Mutating an antibody Fv against translation initiation factor IF-1

The target was translation initiation factor IF-1 1 from Aromatoleum aromaticum: MAKEELIEMSGMVVEVLPDSRFRVTLDNGHNLVAYSAGKMRKHHIRILCGDKVSLELSPYDLSKGRITFRHLEGRGPLGPQRRRR

The starting antibody Fv had these heavy and light chains: VH: EVQLVQSGAEVKKPGASVKVSCKASGYTLTDSNMHWVRQAPGQGLEWIGGIFPFADFTKYRQKFQGRVTMTADTSTSTVYMELSSLRSEDTAVYYCARIEVWSPDGNYPKDMDVWGQGTLVTVSS VL: DVQVTQSPSSLSASVGDRVTITCRSSQSLSSLSLINSLSWYLHKPGKAPQLLIYEASKRASGVPDRFSGSGSGTDFTLTISSLQPEDFATYYCMQRYNMLHTFGQGTKVEIK

Modelled complex:
Amino acid sequence: MAKEELIEMSGMVVEVLPDSRFRVTLDNGHNLVAYSAGKMRKHHIRILCGDKVSLELSPYDLSKGRITFRHLEGRGPLGPQRRRR
Amino acid sequence: EVQLVQSGAEVKKPGASVKVSCKASGYTLTDSNMHWVRQAPGQGLEWIGGIFPFADFTKYRQKFQGRVTMTADTSTSTVYMELSSLRSEDTAVYYCARIEVWSPDGNYPKDMDVWGQGTLVTVSS
Amino acid sequence: DVQVTQSPSSLSASVGDRVTITCRSSQSLSSLSLINSLSWYLHKPGKAPQLLIYEASKRASGVPDRFSGSGSGTDFTLTISSLQPEDFATYYCMQRYNMLHTFGQGTKVEIK
């Protein structure tokens, strides 16, 4: 394996920032600023305050924290839980 | 001034455990990871493992897996390494060393730039 | 498991000599992040190790210009362009890969 090993974590977006940056509170309580992955931007996946997200962290550079997945919590026309905003 | 100050020398018997502390000052502990490196008499440097306090993550050399535990206390800015089931070949000077993973300007060496003074652990009958 | 081999194991040189130490890794550092993970340290008895070179070729703060690093892939070199009396020490390369850190066996440099 010739690629950098990454640490996977989960958290919640608490603030949307300019330039596709997001303030995230990790499940362990620590905060960081992360950016959305290129595939998420290419597919127009919108990330908002309150969204649960998965991230990849580098153990050698915290500035490269990257949101890789936005979790759906019953969001759909037919789901039992639907965000009104 | 960035500093790492380690606890004092220890003499232990085989089968005992030792817990070495490394107190960091002059920077925020969660902006770095902390590594432990030892040198036995007549030997080279040997990496034992590291802890990344921000992510509550540890990584150990396989040789030490099951005998070493690294912990961090961010309230006191202190990292600990505990090595159990000590043997005579564990006699060494143990160093802590940091690797920065974040700074406000993004300008840091990304390697073990600051080291503790070392802690001699002697394991003898 | 990554293996890191230094050459030579020891050498003797005079003040003013050009000294070259090589480091070979069993794992290619072909990705950009892996290339940036090779470092060199100086270690004198009774003192903590000192970082000299990081990311294969960058000098750490306060390290004199006579120290330089180069290389990529599996082969890396530390060069001391004009050896000084204070350069008597053991030198280690260190590779990080997959969150593991592996030191070479060391090269002892003795001043004649």

The site combined a hydrophobic patch on the target's strands, including Ile7, Met9, Leu32 and Leu57, with the loop from Pro59 to Ser63 and an acidic stretch at Glu4 and Glu5. Heavy CDR-H2 covered the patch, heavy CDR-H3 lay along the loop, and light CDR-L3 met target Glu5, Pro59 and Tyr60. Residues are numbered sequentially along each chain, without an antibody numbering scheme. All structures and binding outcomes here were computed, and none was tested by experiment. Each step made a mutation in the template, the best design up to that point.

The first step, light Gln27Phe, left predicted binding essentially unchanged. Neither side chain made steady contact with the target from this CDR-L1 position, so the added ring apparently had nothing to bury itself against. The starting design remained the template.

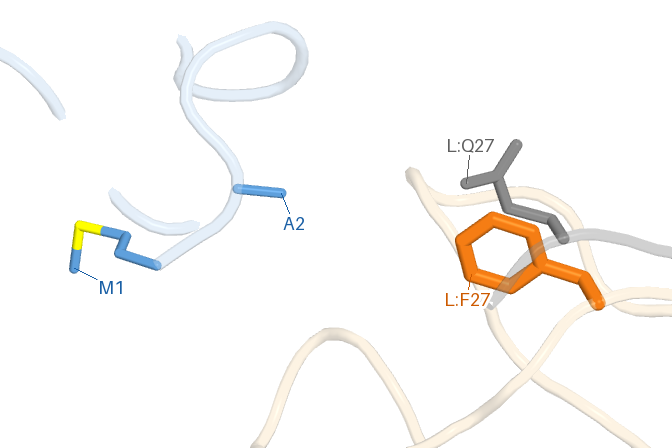
Light Gln27Phe is shown near target Met1 and Ala2, with the old side chain gray, the new one orange and target residues blue. The close-ups each come from a single predicted structure, whose polar contacts are dashed; only those that persist from model to model count as bonds in the text.

Light Ile35Leu also made little difference to predicted binding. In CDR-L1, isoleucine had no steady partner, whereas leucine lay against target Glu4, Glu5, Pro59 and Tyr60. Touching more of the target brought no evident benefit, and the mutation was dropped.

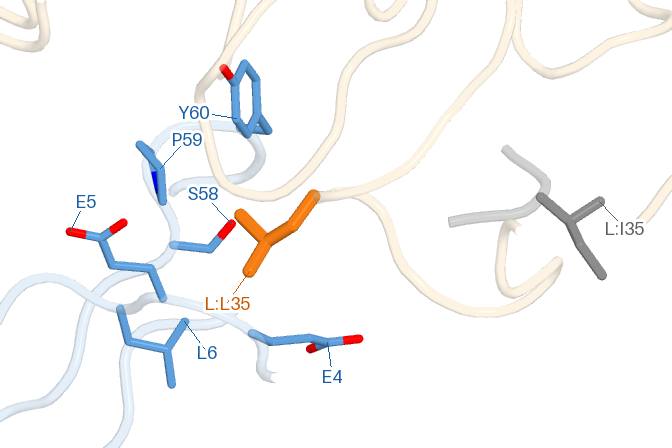
Light Ile35Leu is shown with target Glu4, Glu5, Pro59 and Tyr60, the old binder overlaid on the new pose.

With heavy Phe54Ile, predicted binding was improved. The CDR-H2 phenylalanine had touched target Leu26, His30, Leu32, Leu57 and Leu62. Isoleucine gave up Leu26 and Leu57 but kept the rest, along with the backbone hydrogen bond to target Asn28, and heavy framework Thr74 now reached target His30. A smaller, still hydrophobic side chain may have let the loop sit more comfortably on the patch. This design became the template.

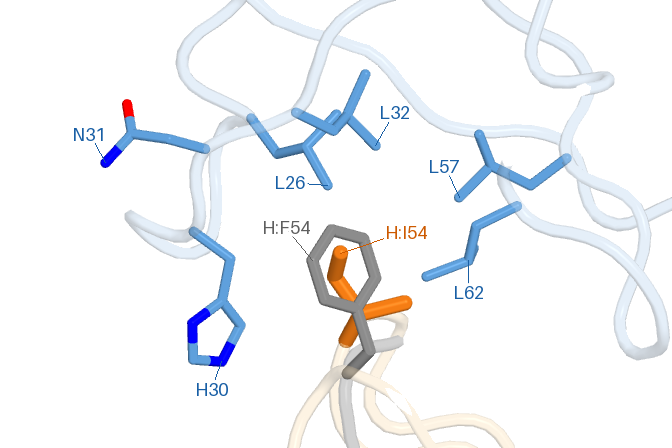
Heavy Phe54Ile is shown among target Leu26, His30, Leu32, Leu57 and Leu62.

Predicted binding stayed about level after heavy Phe57Thr. Threonine rested on target Ile7, as the CDR-H2 phenylalanine had, suggesting that this contact did not require a ring. The template kept phenylalanine.

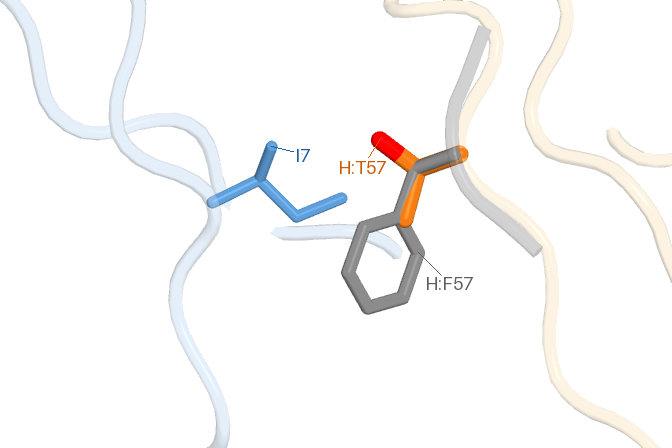
Heavy Phe57Thr is shown beside target Ile7.

Heavy Phe52Trp improved predicted binding. This CDR-H2 phenylalanine had contacted target Ile7, Ser58, Pro59 and Leu62. Tryptophan retained Ile7 and Pro59, traded the others for Tyr60, and formed a hydrogen bond to the Pro59 backbone, which its indole NH permits and a phenyl ring does not. Heavy Ile99 also met target Tyr60, and light Leu34 met target Asp61, so the gain may have come partly from resettling around the target loop. The mutation joined heavy Phe54Ile in the template.

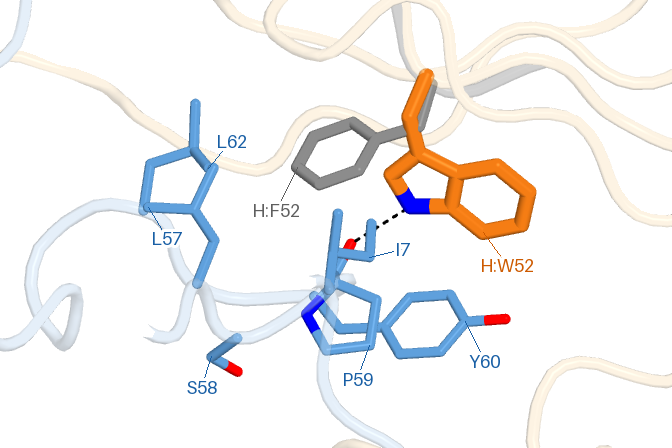
Heavy Phe52Trp is shown with target Ile7, Ser58, Pro59, Tyr60 and Leu62.

Light Arg96Met greatly reduced predicted binding. Both side chains lay against target Tyr60 from CDR-L3, but contacts shifted as far away as the heavy chain, where Thr30 left target His30 and Ile54 lost its bond to target Asn28. The local contact did not explain the loss, although arginine's polar tip may have helped to organize the site. Arginine was retained.

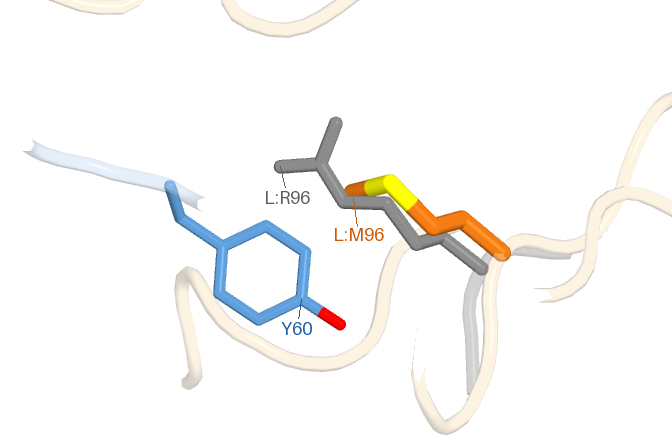
Light Arg96Met is shown beside target Tyr60.

Light Arg96Leu likewise left predicted binding far below that of the template. The antibody could not be placed reliably on the target, so no new contacts could be assigned. A purely hydrophobic side chain again seemed a poor substitute for arginine beside target Tyr60, and the variant was discarded.

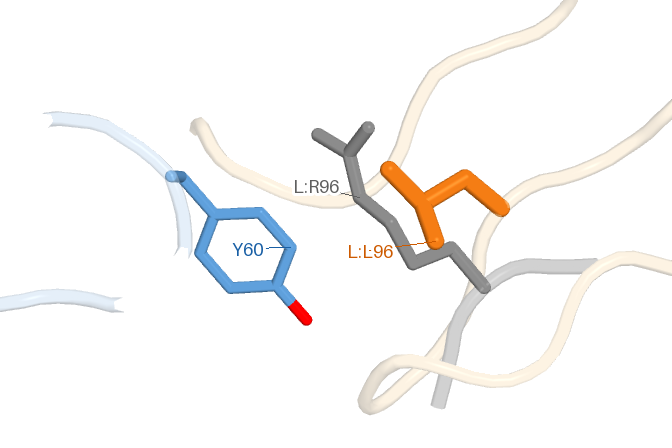
Light Arg96Leu is shown with target Tyr60.

After light Asn98His, predicted binding was effectively unchanged. The CDR-L3 asparagine had only grazed target Lys3 and Glu5, while histidine leaned on Lys3 and Glu4 and hydrogen bonded to the Lys3 backbone. Heavy chain contacts with target Tyr60 and Asp61 were lost, perhaps offsetting that gain. The template stood.

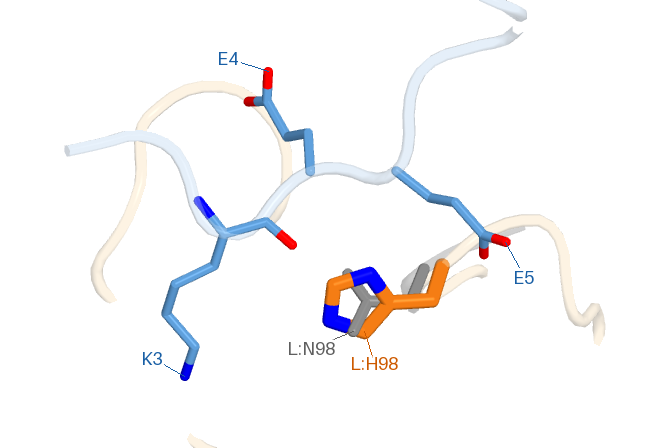
Light Asn98His is shown with target Lys3, Glu4 and Glu5.

Heavy Phe57Met had no appreciable effect on predicted binding and was not kept. The flexible, nonpolar methionine covered target Ile7, as phenylalanine and threonine had. Quite different shapes could evidently serve here.

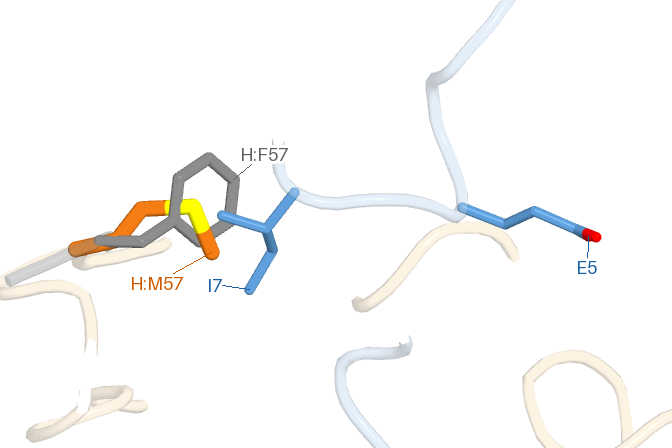
Heavy Phe57Met is shown with target Glu5 and Ile7.

Heavy Ile54Ser sharply reduced predicted binding. Isoleucine had nestled against target His30, Leu32 and Leu62, but with serine no dependable arrangement of the complex emerged. A small hydroxyl side chain probably could not cover this largely nonpolar surface. The earlier benefit of shrinking the residue thus had a limit, and isoleucine stayed.

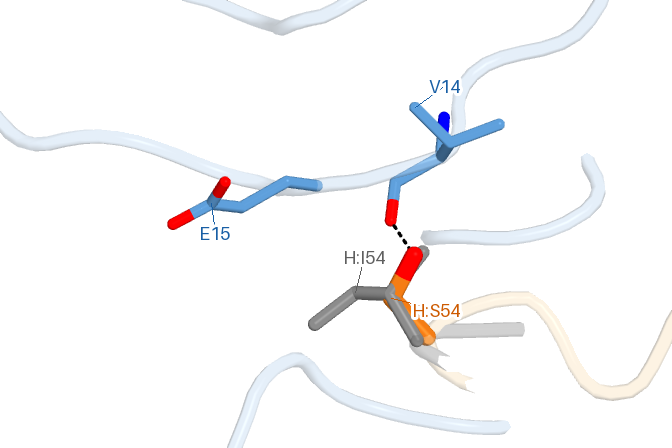
Heavy Ile54Ser is shown with target Val14 and Glu15, the old binder overlaid on the new pose.

Predicted binding was reduced by heavy Phe57Glu. Glutamate only brushed target Ile7, which phenylalanine, threonine and methionine had all engaged. A carboxylate is costly to remove from water, and nearby target Glu5 may also have repelled it. The mutation was rejected.

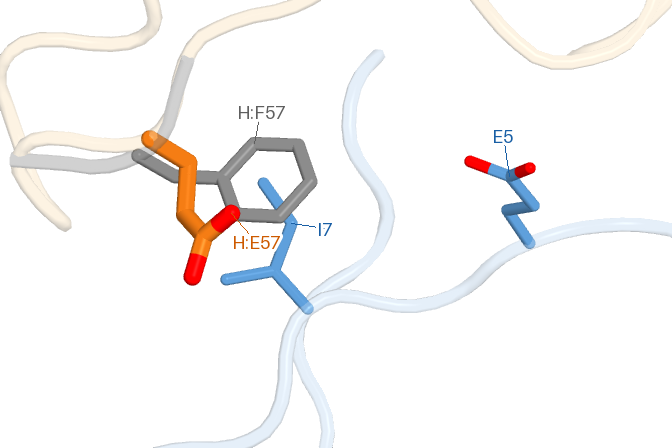
Heavy Phe57Glu is shown with target Glu5 and Ile7.

Heavy Ala55Ile brought a large reduction in predicted binding. The CDR-H2 alanine had sat against target Met9. Isoleucine contacted target Ile7 instead and made a backbone hydrogen bond to target Asn28, while heavy Trp52 lost its hold on target Ile7 and Tyr60. The branched side chain seemingly crowded its neighbor, and the template kept alanine.

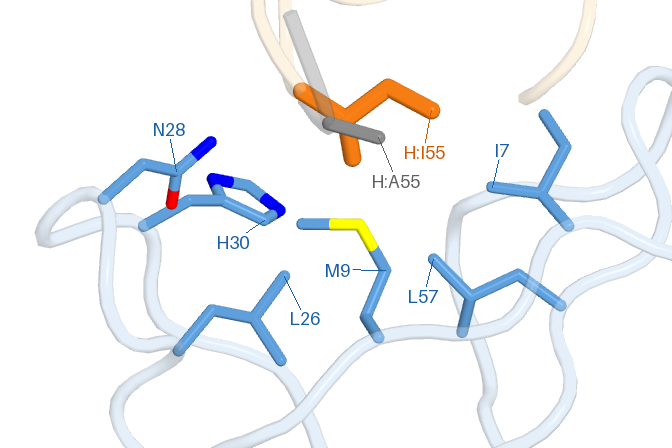
Heavy Ala55Ile is shown among target Ile7, Met9, Leu26, Asn28, His30 and Leu57.

With light Gln27Leu, predicted binding hardly moved. Like glutamine and phenylalanine, leucine found no lasting partner on the target, consistent with a position outside the interface. It was not carried forward.

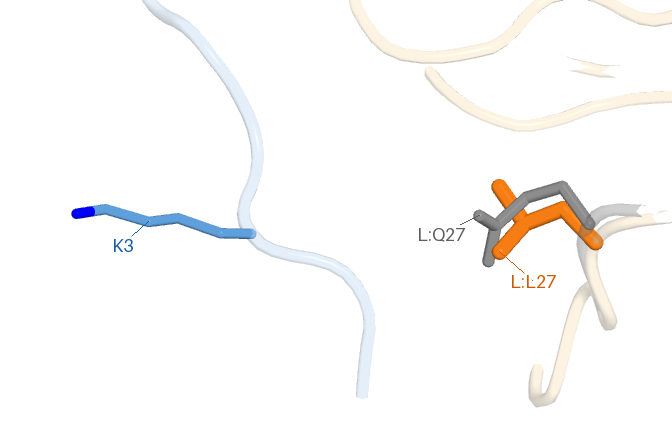
Light Gln27Leu is shown with target Lys3.

Light Met99Arg reduced predicted binding. The CDR-L3 methionine had lain against target Glu5 and Pro59. Arginine kept these contacts, reached Tyr60 and formed a salt bridge with Glu5, but heavy Tyr108 lost its hydrogen bond to target Asp61. The salt bridge may not have repaid the cost of partly burying a charge beside proline and tyrosine rings. Methionine stayed.

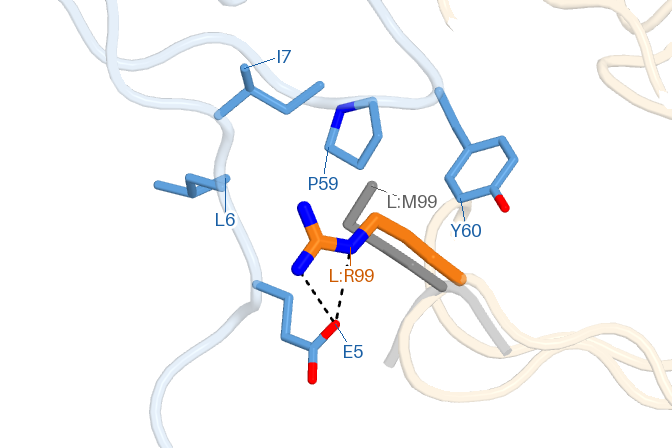
Light Met99Arg is shown with target Glu5, Leu6, Ile7, Pro59 and Tyr60.

Light Ile35Gly left predicted binding much as it was. In this template, isoleucine touched target Glu4, Pro59 and Tyr60, and glycine gave up all of them. Neighboring light Leu34 reached target Tyr60 and may have compensated. The isoleucine side chain appeared dispensable, though it remained in the template.

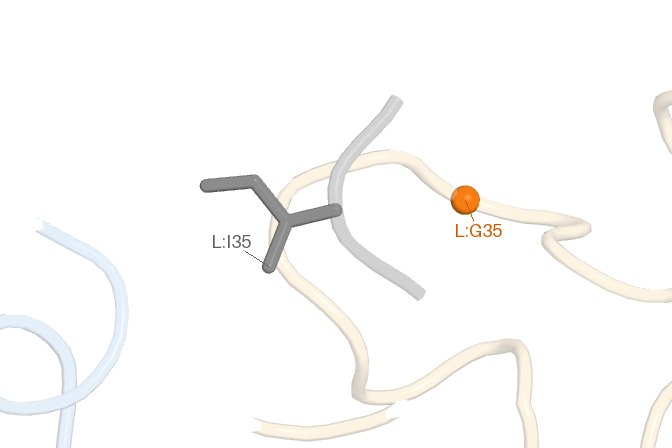
Light Ile35Gly is shown with the old binder overlaid on the new pose and no target residue near enough to draw.

For light Arg96Tyr, predicted binding was reduced. Tyrosine preserved the contact with target Tyr60 and added a hydrogen bond to target Glu4, yet heavy Trp52 and Ile99 lost Tyr60, and heavy Ile54 lost target Leu62. Its polar end might explain why it fared less badly than methionine or leucine, but arginine was still preferred and was kept.

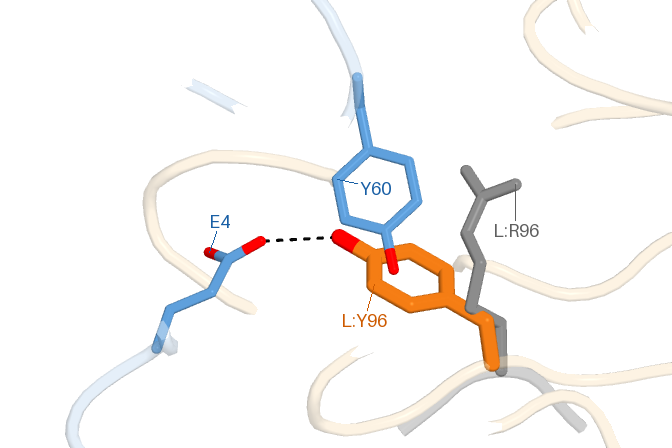
Light Arg96Tyr is shown with target Glu4 and Tyr60.

Light Ile35Arg produced no clear change in predicted binding. Arginine exchanged isoleucine's contacts at target Glu4, Pro59 and Tyr60 for a salt bridge with Asp61, which also brought it near the positive target Lys64. Attraction and repulsion may have cancelled, although the leucine and glycine results suggested that this position simply mattered little. The template was retained.

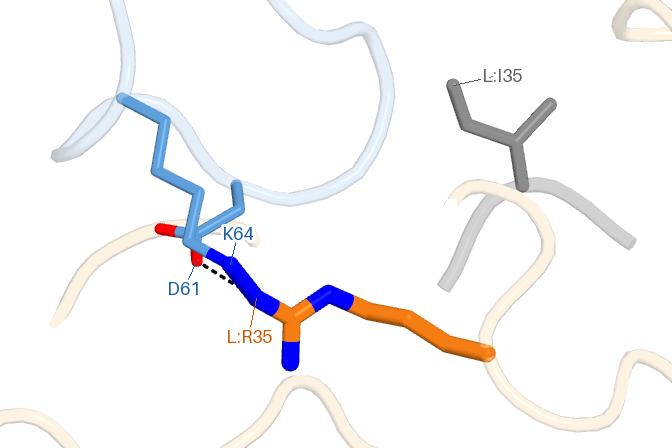
Light Ile35Arg is shown with target Asp61 and Lys64, the old binder overlaid on the new pose.

Heavy Trp52Leu slightly improved predicted binding. Leucine touched only target Pro59, giving up tryptophan's contacts with Ile7 and Tyr60 and its hydrogen bond to the Pro59 backbone. These losses did not explain the gain, but they implied that neither the ring nor that bond was essential. What phenylalanine, tryptophan and leucine shared was nonpolar contact with Pro59. Leucine replaced tryptophan in the template.

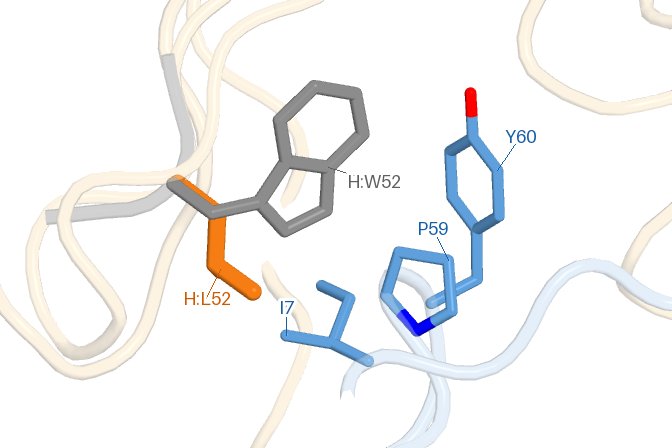
Heavy Trp52Leu is shown with target Ile7, Pro59 and Tyr60.

Predicted binding was practically unchanged by light Met99Leu. Leucine met target Glu5, Pro59 and Tyr60, just as methionine did in this template. Taken with the arginine result, this suggested a preference for an uncharged, hydrophobic side chain. The mutation was not adopted.

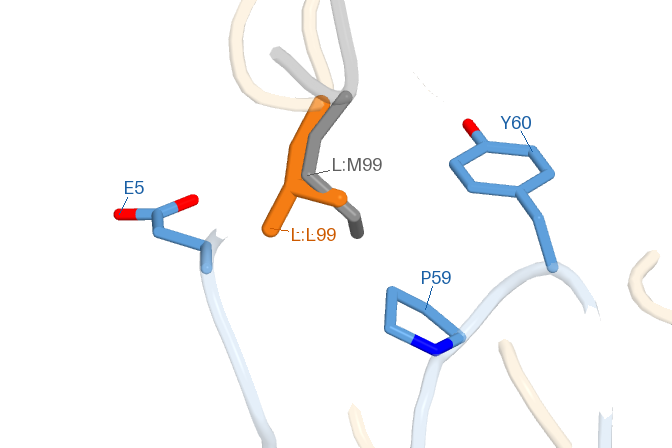
Light Met99Leu is shown with target Glu5, Pro59 and Tyr60.

The best design overall carried heavy Phe52Leu/Phe54Ile and the original light chain. Its predicted binding was greatly improved over the start, although the modelled interface was only moderately certain.

Its sequences were: VH: EVQLVQSGAEVKKPGASVKVSCKASGYTLTDSNMHWVRQAPGQGLEWIGGILPIADFTKYRQKFQGRVTMTADTSTSTVYMELSSLRSEDTAVYYCARIEVWSPDGNYPKDMDVWGQGTLVTVSS VL: DVQVTQSPSSLSASVGDRVTITCRSSQSLSSLSLINSLSWYLHKPGKAPQLLIYEASKRASGVPDRFSGSGSGTDFTLTISSLQPEDFATYYCMQRYNMLHTFGQGTKVEIK

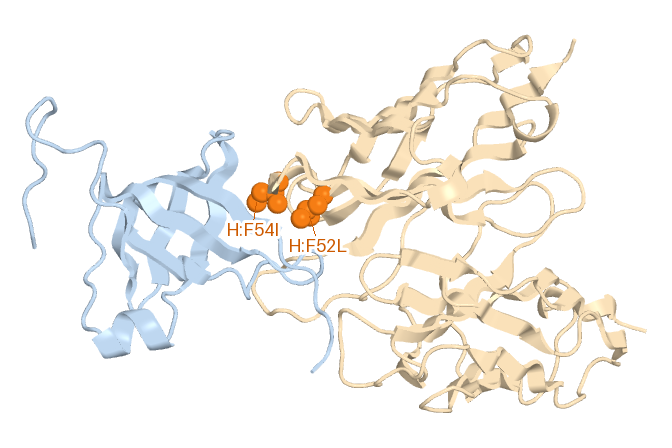
The whole final complex is shown with the target pale blue, the binder pale orange, and the heavy Leu52 and Ile54 side chains as orange spheres.

Against this target, the predictions favored a compact, hydrophobic CDR-H2. Heavy position 54 did best with isoleucine against target His30, Leu32 and Leu62, heavy 52 with leucine, narrowly ahead of tryptophan, against target Pro59, and heavy 55 with a small alanine against target Met9. Heavy 57 accepted varied uncharged side chains that reached target Ile7. Around target Tyr60, the predictions favored arginine at light 96 and methionine or leucine at light 99. Heavy Asn33, Val101 and Trp102 and light His101 also held the target loop, but their preferences were not tested.

The changes to avoid, by the same predictions, were a small polar residue at heavy 54, branched bulk at heavy 55, an acid at heavy 57, a positive charge at light 99 and the loss of light Arg96. Light positions 27, 35 and 98 tolerated mutation but gave no predicted gain, even where new contacts formed. A well-fitted side chain on the hydrophobic patch appeared to count for more than an added contact at the edge.